The starting design is a 121-residue nanobody set against a DUF806 family protein from Lactobacillaceae, possibly a single domain of it. All structures and binding effects described here are computed, and none has been measured.

Target: MNAVQAAQKILIDAQLEIDHVYINIIPKNVQDDSEFTDVLVTDVVESYGNYGSDKSTTLDETIALNIFYGLNTDTNAELLEDAIVSIFEQRGWSCIYSTGYTIDPDTNQLTKIMHFKRTKERG

Starting nanobody: QVQLVESGGGLVQAGGSLRLSCAASGFTGVIINMRWYRQAPGKEREWVAAIYVGSGSTYYADSVKGRFTISRDNAKNTVYLQMNSLKPEDTAVYYCNVNERLSDTDYRLYWGQGTQVTVSA

The two are predicted to dock like this:
Amino acid sequence: MNAVQAAQKILIDAQLEIDHVYINIIPKNVQDDSEFTDVLVTDVVESYGNYGSDKSTTLDETIALNIFYGLNTDTNAELLEDAIVSIFEQRGWSCIYSTGYTIDPDTNQLTKIMHFKRTKERG
Amino acid sequence: QVQLVESGGGLVQAGGSLRLSCAASGFTGVIINMRWYRQAPGKEREWVAAIYVGSGSTYYADSVKGRFTISRDNAKNTVYLQMNSLKPEDTAVYYCNVNERLSDTDYRLYWGQGTQVTVSA
């Protein structure tokens, strides 16, 4: 399971107050539905590490969660974000970067970006 | 086959109460949340309330907060909207909406046929 698929499954299995979890792109038929709290998971970077004898033994994977908060909802963004950090940490991912809140120009939704990193062994 | 059936609408005087029901059946995936929307004549449909199935958390549009209560009967897969202190501005067709996840990559939204609520001055 690649990094974005693994991250998506973590979010889905946790049954958080998230309406939809997409990978790579939000489908056009839902892009303007600003009433939903959605998460878009994307790849950020992969890097190989822990070299011995000129061969890497680990792969560092970083993904981004683009969170779009539904308009006119009472969703407590800080509580949701804390829960997301907790469930990712339980599965070996660390939050290494988090933006402040911004407004999505297409939907006027409050948005936030969080980066999570994991290290996996190369077989 | 997925079916959503709203009921409980009608005519009521301002200050009165109504309770809407939406009976949901035929789902094969995971129901993420259930919502109420409304549409008044000549206006766009607007969101009213939501309940998340997993957490039980509820959310409301500002225009109905404190007057309306959404709830769910898990055993019957039915969502309710208790509407108190009704105002003429609440007059609309009320629609039930269900957000279903069929698989990790497949979501479906379902809409009922609506139930008319009319609030007289």

Numbering runs sequentially along each chain, without an antibody scheme. The nanobody's CDR1 and CDR2 meet a target loop carrying Glu17 and Asp19, while CDR3 lies across target Gln8 and Ile12, in a helix, and the strand from His20 to Tyr22. Framework residues reach target Glu35, Asn72 and Asp74. Each variant makes its swaps in the current lead, initially this design, and is compared with it.

## Positions 33 and 55

N33L/S55L replaces CDR1 Asn33 and CDR2 Ser55, which hydrogen-bond to target Asp19 and Glu17, respectively. The variant is a far poorer predicted binder, with no reliable pose. Leucine cannot hydrogen-bond to either carboxylate, though the two swaps cannot be judged separately.

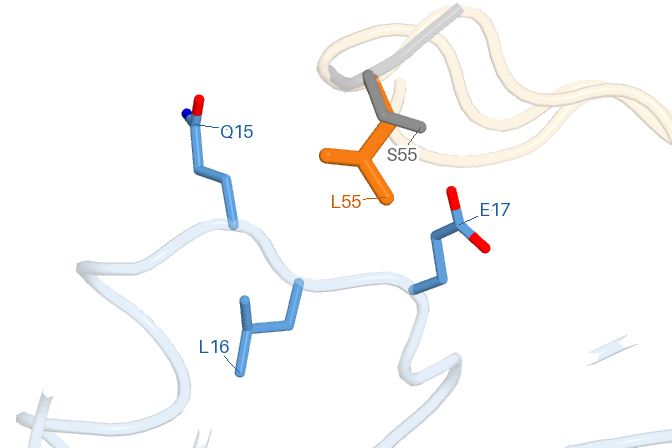
S55L, laid onto the earlier pose near target Gln15, Leu16 and Glu17, with the old side chain gray, the new one orange and target residues blue. These views use one predicted model apiece and draw its polar contacts as dashes; some don't hold up in repeat predictions, and the text doesn't count them.

## Position 101

R101K changes a CDR3 arginine that rests against target Ile12. It scores far below the current lead and yields no dependable complex. Positive charge alone seems insufficient, but the contacts do not explain so large a drop.

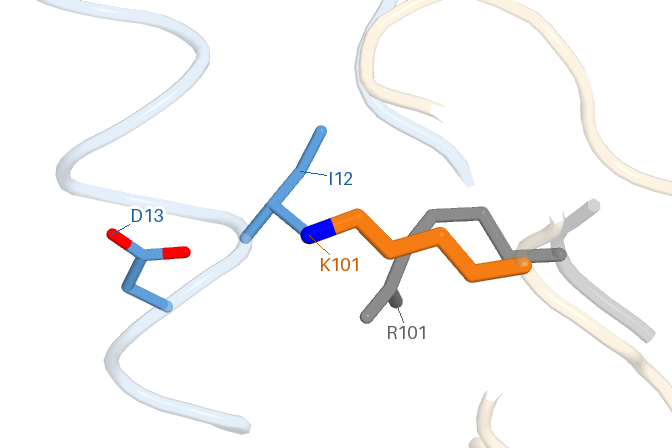
R101K beside target Ile12 and Asp13.

## Position 35

In CDR1, Arg35 forms a salt bridge with target Asp19 and leans on Phe36. R35H is computed to be strongly unfavorable, leaving the pose uncertain. Histidine, shorter and mostly neutral, probably cannot maintain the bridge.

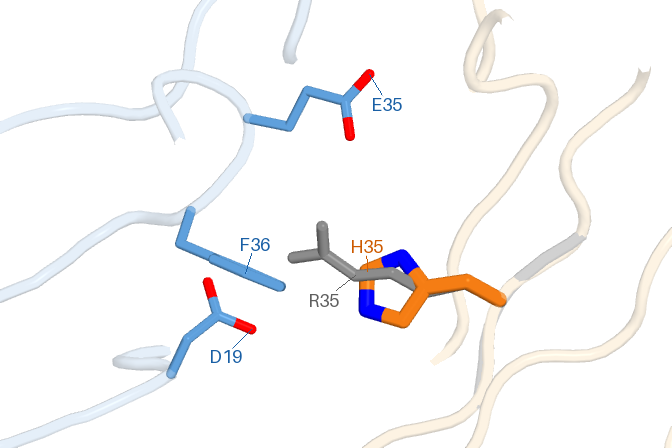
R35H, laid onto the earlier pose near target Asp19, Glu35 and Phe36.

## Position 52

Y52R removes a CDR2 tyrosine that lies against target Glu17 and Asp19 and hydrogen-bonds to the latter. The variant scores far lower, without a convincing pose. Although arginine complements the loop's charge, it may be a poor substitute for a rigid ring with a well-placed hydroxyl.

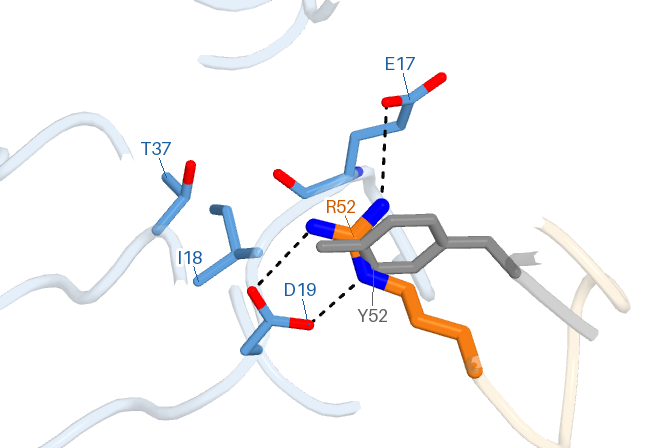
Y52R with target Glu17, Ile18, Asp19 and Thr37.

## Positions 57 and 101

S57N/R101I alters CDR2 Ser57, hydrogen-bonded to target Glu17, and Arg101, in contact with target Ile12. Predicted binding is essentially unchanged, and the lead stays. Both new residues keep these interactions, although binder Tyr37, Tyr52 and Asn99 lose some packing. Position 101 apparently can do without a charge, perhaps because isoleucine suits its nonpolar partner.

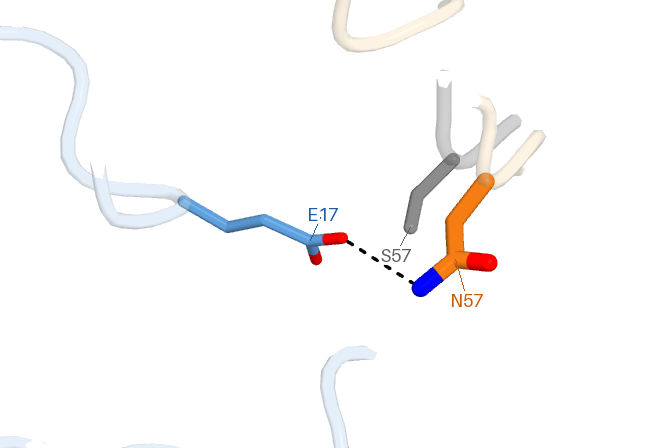
S57N beside target Glu17.

## Position 107

Tyr107 of CDR3 sits against target His20 and Tyr22 and hydrogen-bonds to the Val21 backbone. Y107R gives a much poorer predicted binder with no trustworthy pose. A flexible, charged chain probably cannot reproduce the ring's fit along this strand.

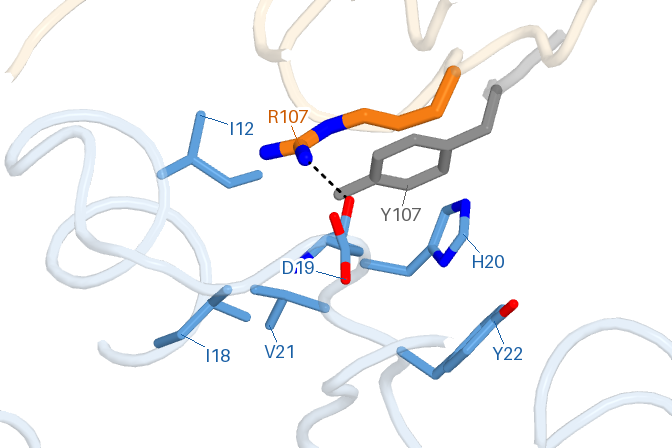
Y107R among target Ile12, His20, Val21 and Tyr22.

## Position 105

T105N changes a CDR3 threonine that has no consistent contact with the target. The variant scores above the current lead and replaces it. Asn105 hydrogen-bonds to target Gln8 and the Ile23 backbone and rests on Tyr22, suggesting that its amide reaches polar groups that threonine misses.

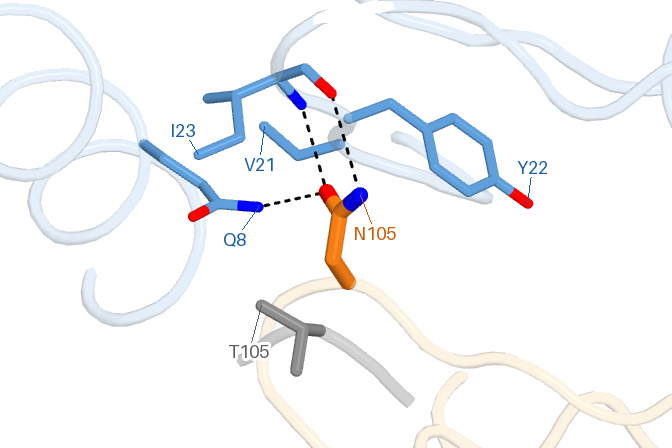
T105N with target Gln8, Val21, Tyr22 and Ile23.

## Position 35

R35F puts an aromatic ring in place of the arginine touching target Asp19 and Phe36. The swap is computed to be highly unfavorable, and no clear pose emerges. Any packing with Phe36 seems unable to compensate for the salt bridge.

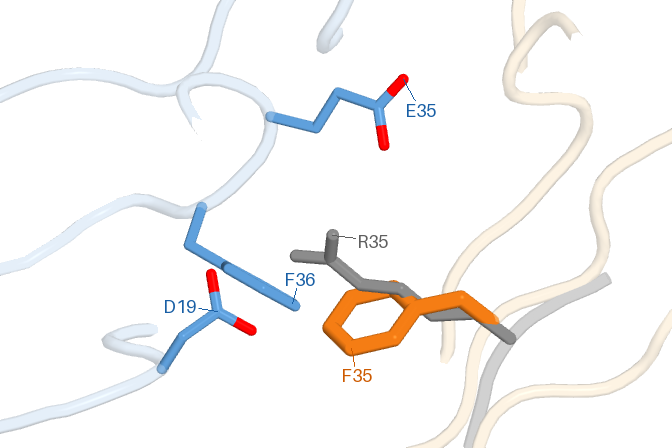
R35F, laid onto the earlier pose near target Asp19, Glu35 and Phe36.

## Position 55

S55V removes the hydroxyl that bonds to target Glu17. The variant scores level with the lead and is not retained. Val55 only grazes target Gln15 and Glu17, while binder Ile32 gains contact with target Asp19. The serine's hydrogen bond appears dispensable.

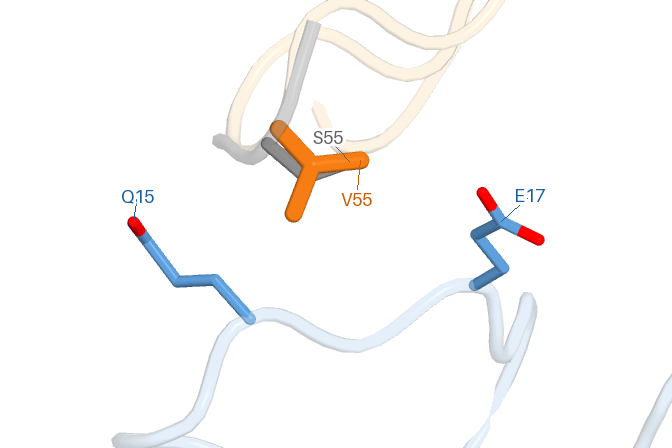
S55V near target Gln15 and Glu17.

## Position 33

N33D turns the amide that hydrogen-bonds to target Asp19 into a carboxylate. This is a far poorer predicted binder, lacking a reliable pose. As the shape barely changes, repulsion and the loss of a hydrogen-bond donor are the likely causes.

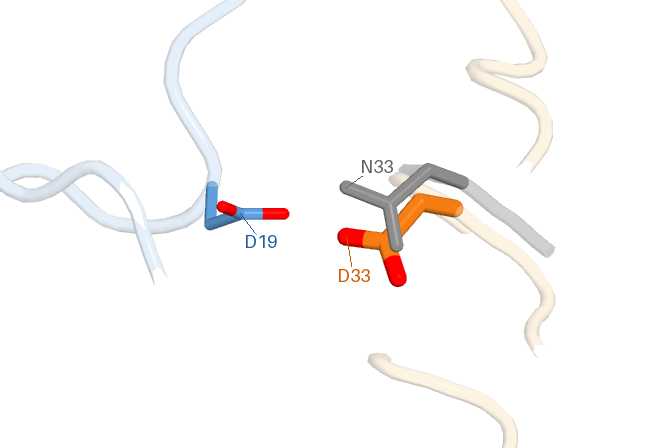
N33D beside target Asp19.

## Position 105

N105E replaces the asparagine contacting target Gln8, Tyr22 and Ile23. The computed effect is neutral, so Asn105 stays. Glu105 merely brushes Gln8 and Ile23. Elsewhere, binder Tyr59 shifts from target Asp74 toward Thr73 and Asn76, and binder Lys65 loses its salt bridge to Asp74. Such rearrangements may offset the loss, or asparagine's particular bonds may be inessential.

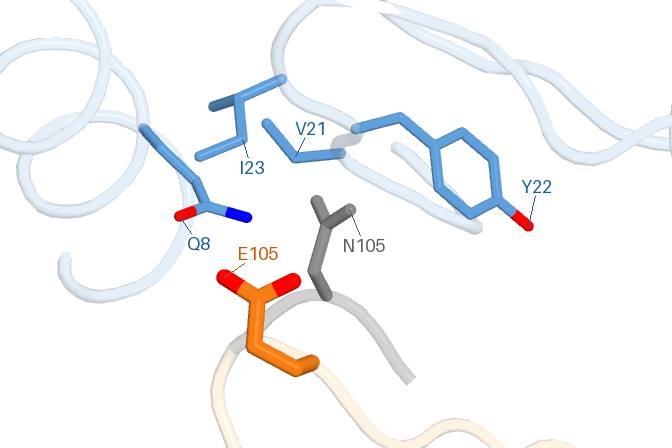
N105E with target Gln8, Val21, Tyr22 and Ile23.

## Position 35

R35L substitutes an aliphatic side chain for the arginine engaging target Asp19 and Phe36. It scores about the same as the lead and is not carried forward. The nanobody adopts a different pose, however, with Leu35 against target Ile103 and Asn108. The result therefore does not show that the original pose can spare its arginine.

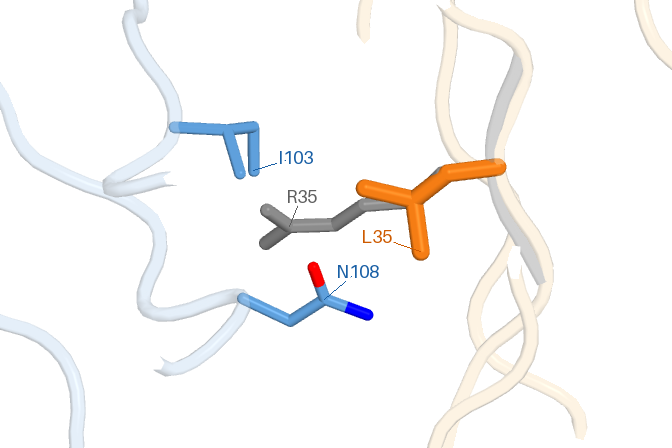
R35L near target Ile103 and Asn108, with the old binder laid onto the new pose.

## Position 33

N33S shortens the side chain that hydrogen-bonds to target Asp19. The variant is a better predicted binder and becomes the current lead. Ser33 keeps the bond and neighboring Ile32 settles against Asp19, while framework Trp47 takes over from Tyr37 at target Glu35. A smaller neutral donor may let CDR1 fit more closely.

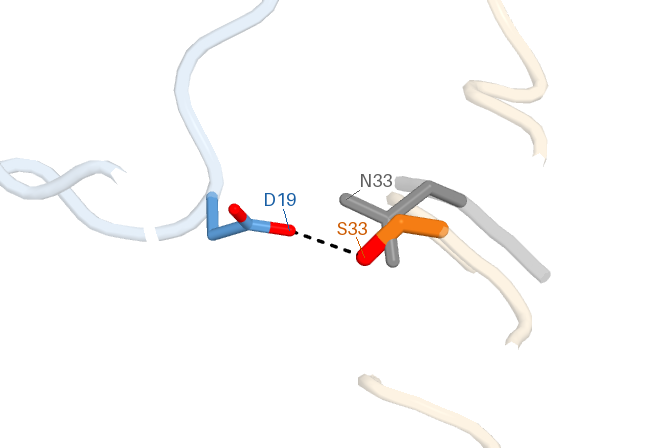
N33S beside target Asp19.

## Positions 97 and 104

N97Y/D104F changes two CDR3 residues: Asn97 scarcely reaches target Phe36, whereas Asp104 touches target Ile12 and bonds to Gln8 through its own backbone. The pair scores below the lead. Tyr97 hydrogen-bonds to target Asp33 and meets Phe36, but Phe104 only packs against Gln8. Losing the hold on the helix may outweigh the gains, though neither swap is isolated.

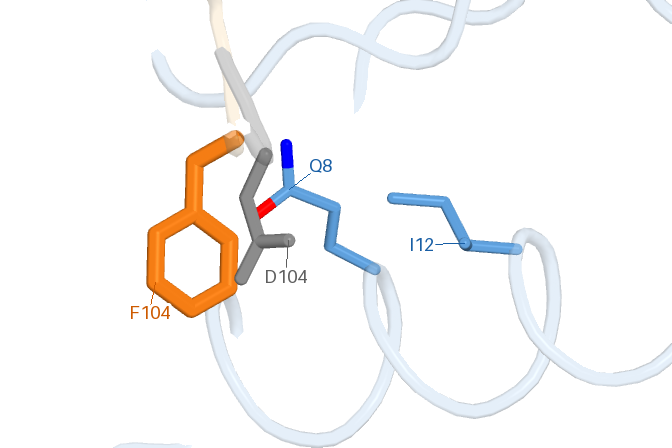
D104F with target Gln8 and Ile12.

## Positions 55 and 109

S55T/L109H alters Ser55, now only skimming target Gln15 and Glu17, and CDR3 Leu109, which lies on target Phe36. Together the swaps are computed to be favorable, and both enter the lead. Thr55 packs against target Leu16, and His109 keeps the Phe36 contact while hydrogen-bonding to His20, which binder Asn99 releases. Binder Tyr37 regains target Glu35, and binder Asp104 forms a salt bridge with target Lys9. Threonine's methyl group or histidine's polar ring could be responsible.

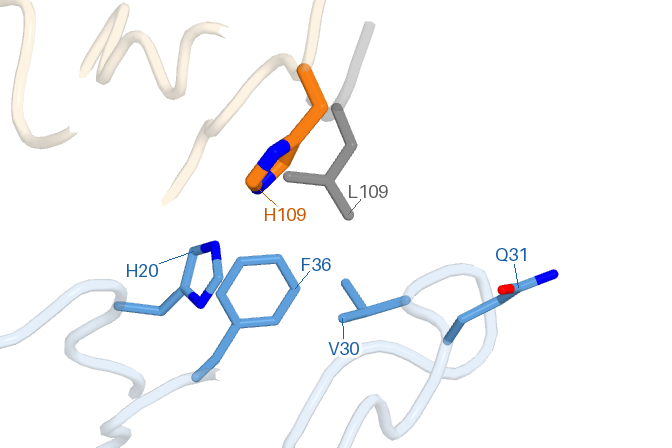
L109H with target His20, Val30, Gln31 and Phe36.

## Positions 52 and 101

Y52F/R101D changes Tyr52, which covers target Glu17 to Asp19 and hydrogen-bonds to Asp19, and Arg101, which touches target Ile12. The variant scores far below the lead. Phe52 preserves the packing without the bond, Asp101 hardly reaches Ile12, and binder Thr55 leaves target Leu16. The missing hydroxyl, a short acid facing a nonpolar residue, or both may account for the decline.

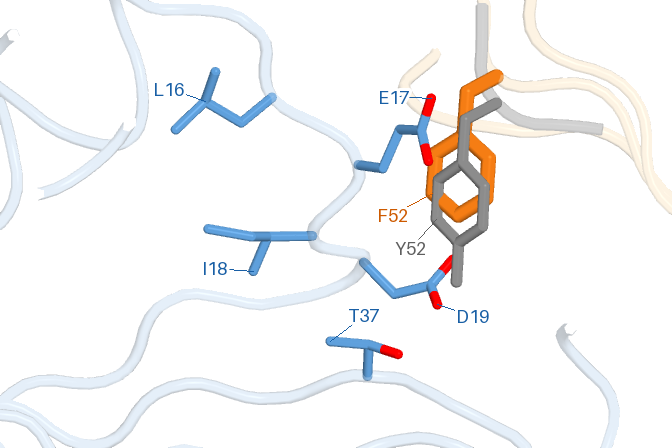
Y52F with target Leu16, Glu17, Ile18, Asp19 and Thr37.

## Positions 35 and 59

R35G/Y59L removes Arg35, which engages target Asp19, Phe36 and the Glu35 backbone, and CDR2 Tyr59, which hydrogen-bonds to target Glu17 and Asn76 and touches Thr73. The pair is computed to be very unfavorable, with no credible pose. Neither new side chain can hydrogen-bond, but their shares of the loss are unresolved.

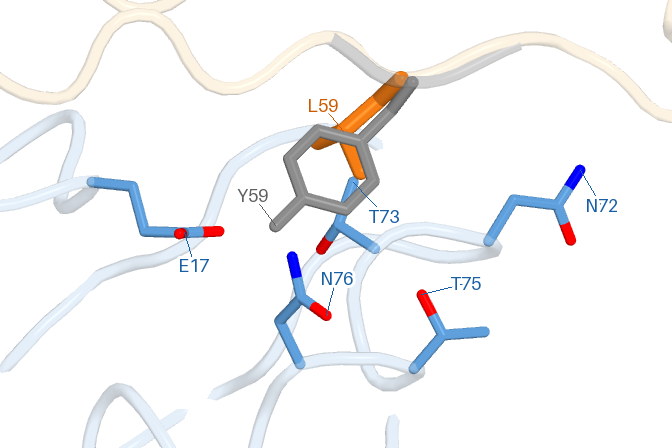
Y59L, laid onto the earlier pose near target Glu17, Asn72, Thr73, Thr75 and Asn76.

## The resulting design

The best design overall carries N33S/S55T/T105N/L109H. It is a far better predicted binder than the start, and its interface is modelled with confidence.

Final nanobody: QVQLVESGGGLVQAGGSLRLSCAASGFTGVIISMRWYRQAPGKEREWVAAIYVGTGSTYYADSVKGRFTISRDNAKNTVYLQMNSLKPEDTAVYYCNVNERLSDNDYRHYWGQGTQVTVSA

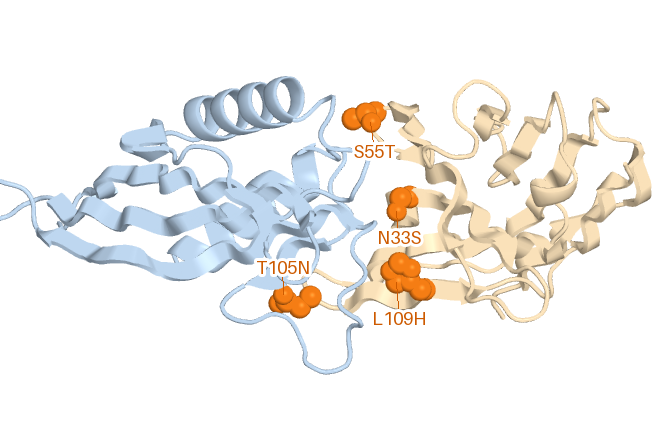
The final complex, with the target pale blue, the binder pale orange and side chains that differ from the start as orange spheres.

The predictions favor a binder that surrounds target Asp19 with a small neutral donor at position 33, arginine at 35 and tyrosine at 52. Binder Ser57 and Tyr59 supply hydrogen bonds to target Glu17. Along the target strand, the preferred residue at binder position 107 is tyrosine, and at the helix, Asp104 alongside a residue at 101 that packs against target Ile12, such as arginine or isoleucine. Asparagine at binder position 105 is favored over threonine, with glutamate comparable, and Thr55 and His109 are supported as a pair.

On the binder, the predictions argue against an acid at 33, lysine at 101, arginine in place of Tyr52 or Tyr107, and any tested replacement of Arg35 if this pose is to be kept. Leucines at 33 and 55, aromatics at 97 and 104, and Phe52 with Asp101 are disfavored as pairs. Around the target's acidic loop, well-placed donors and close packing appear to matter more than added positive charge.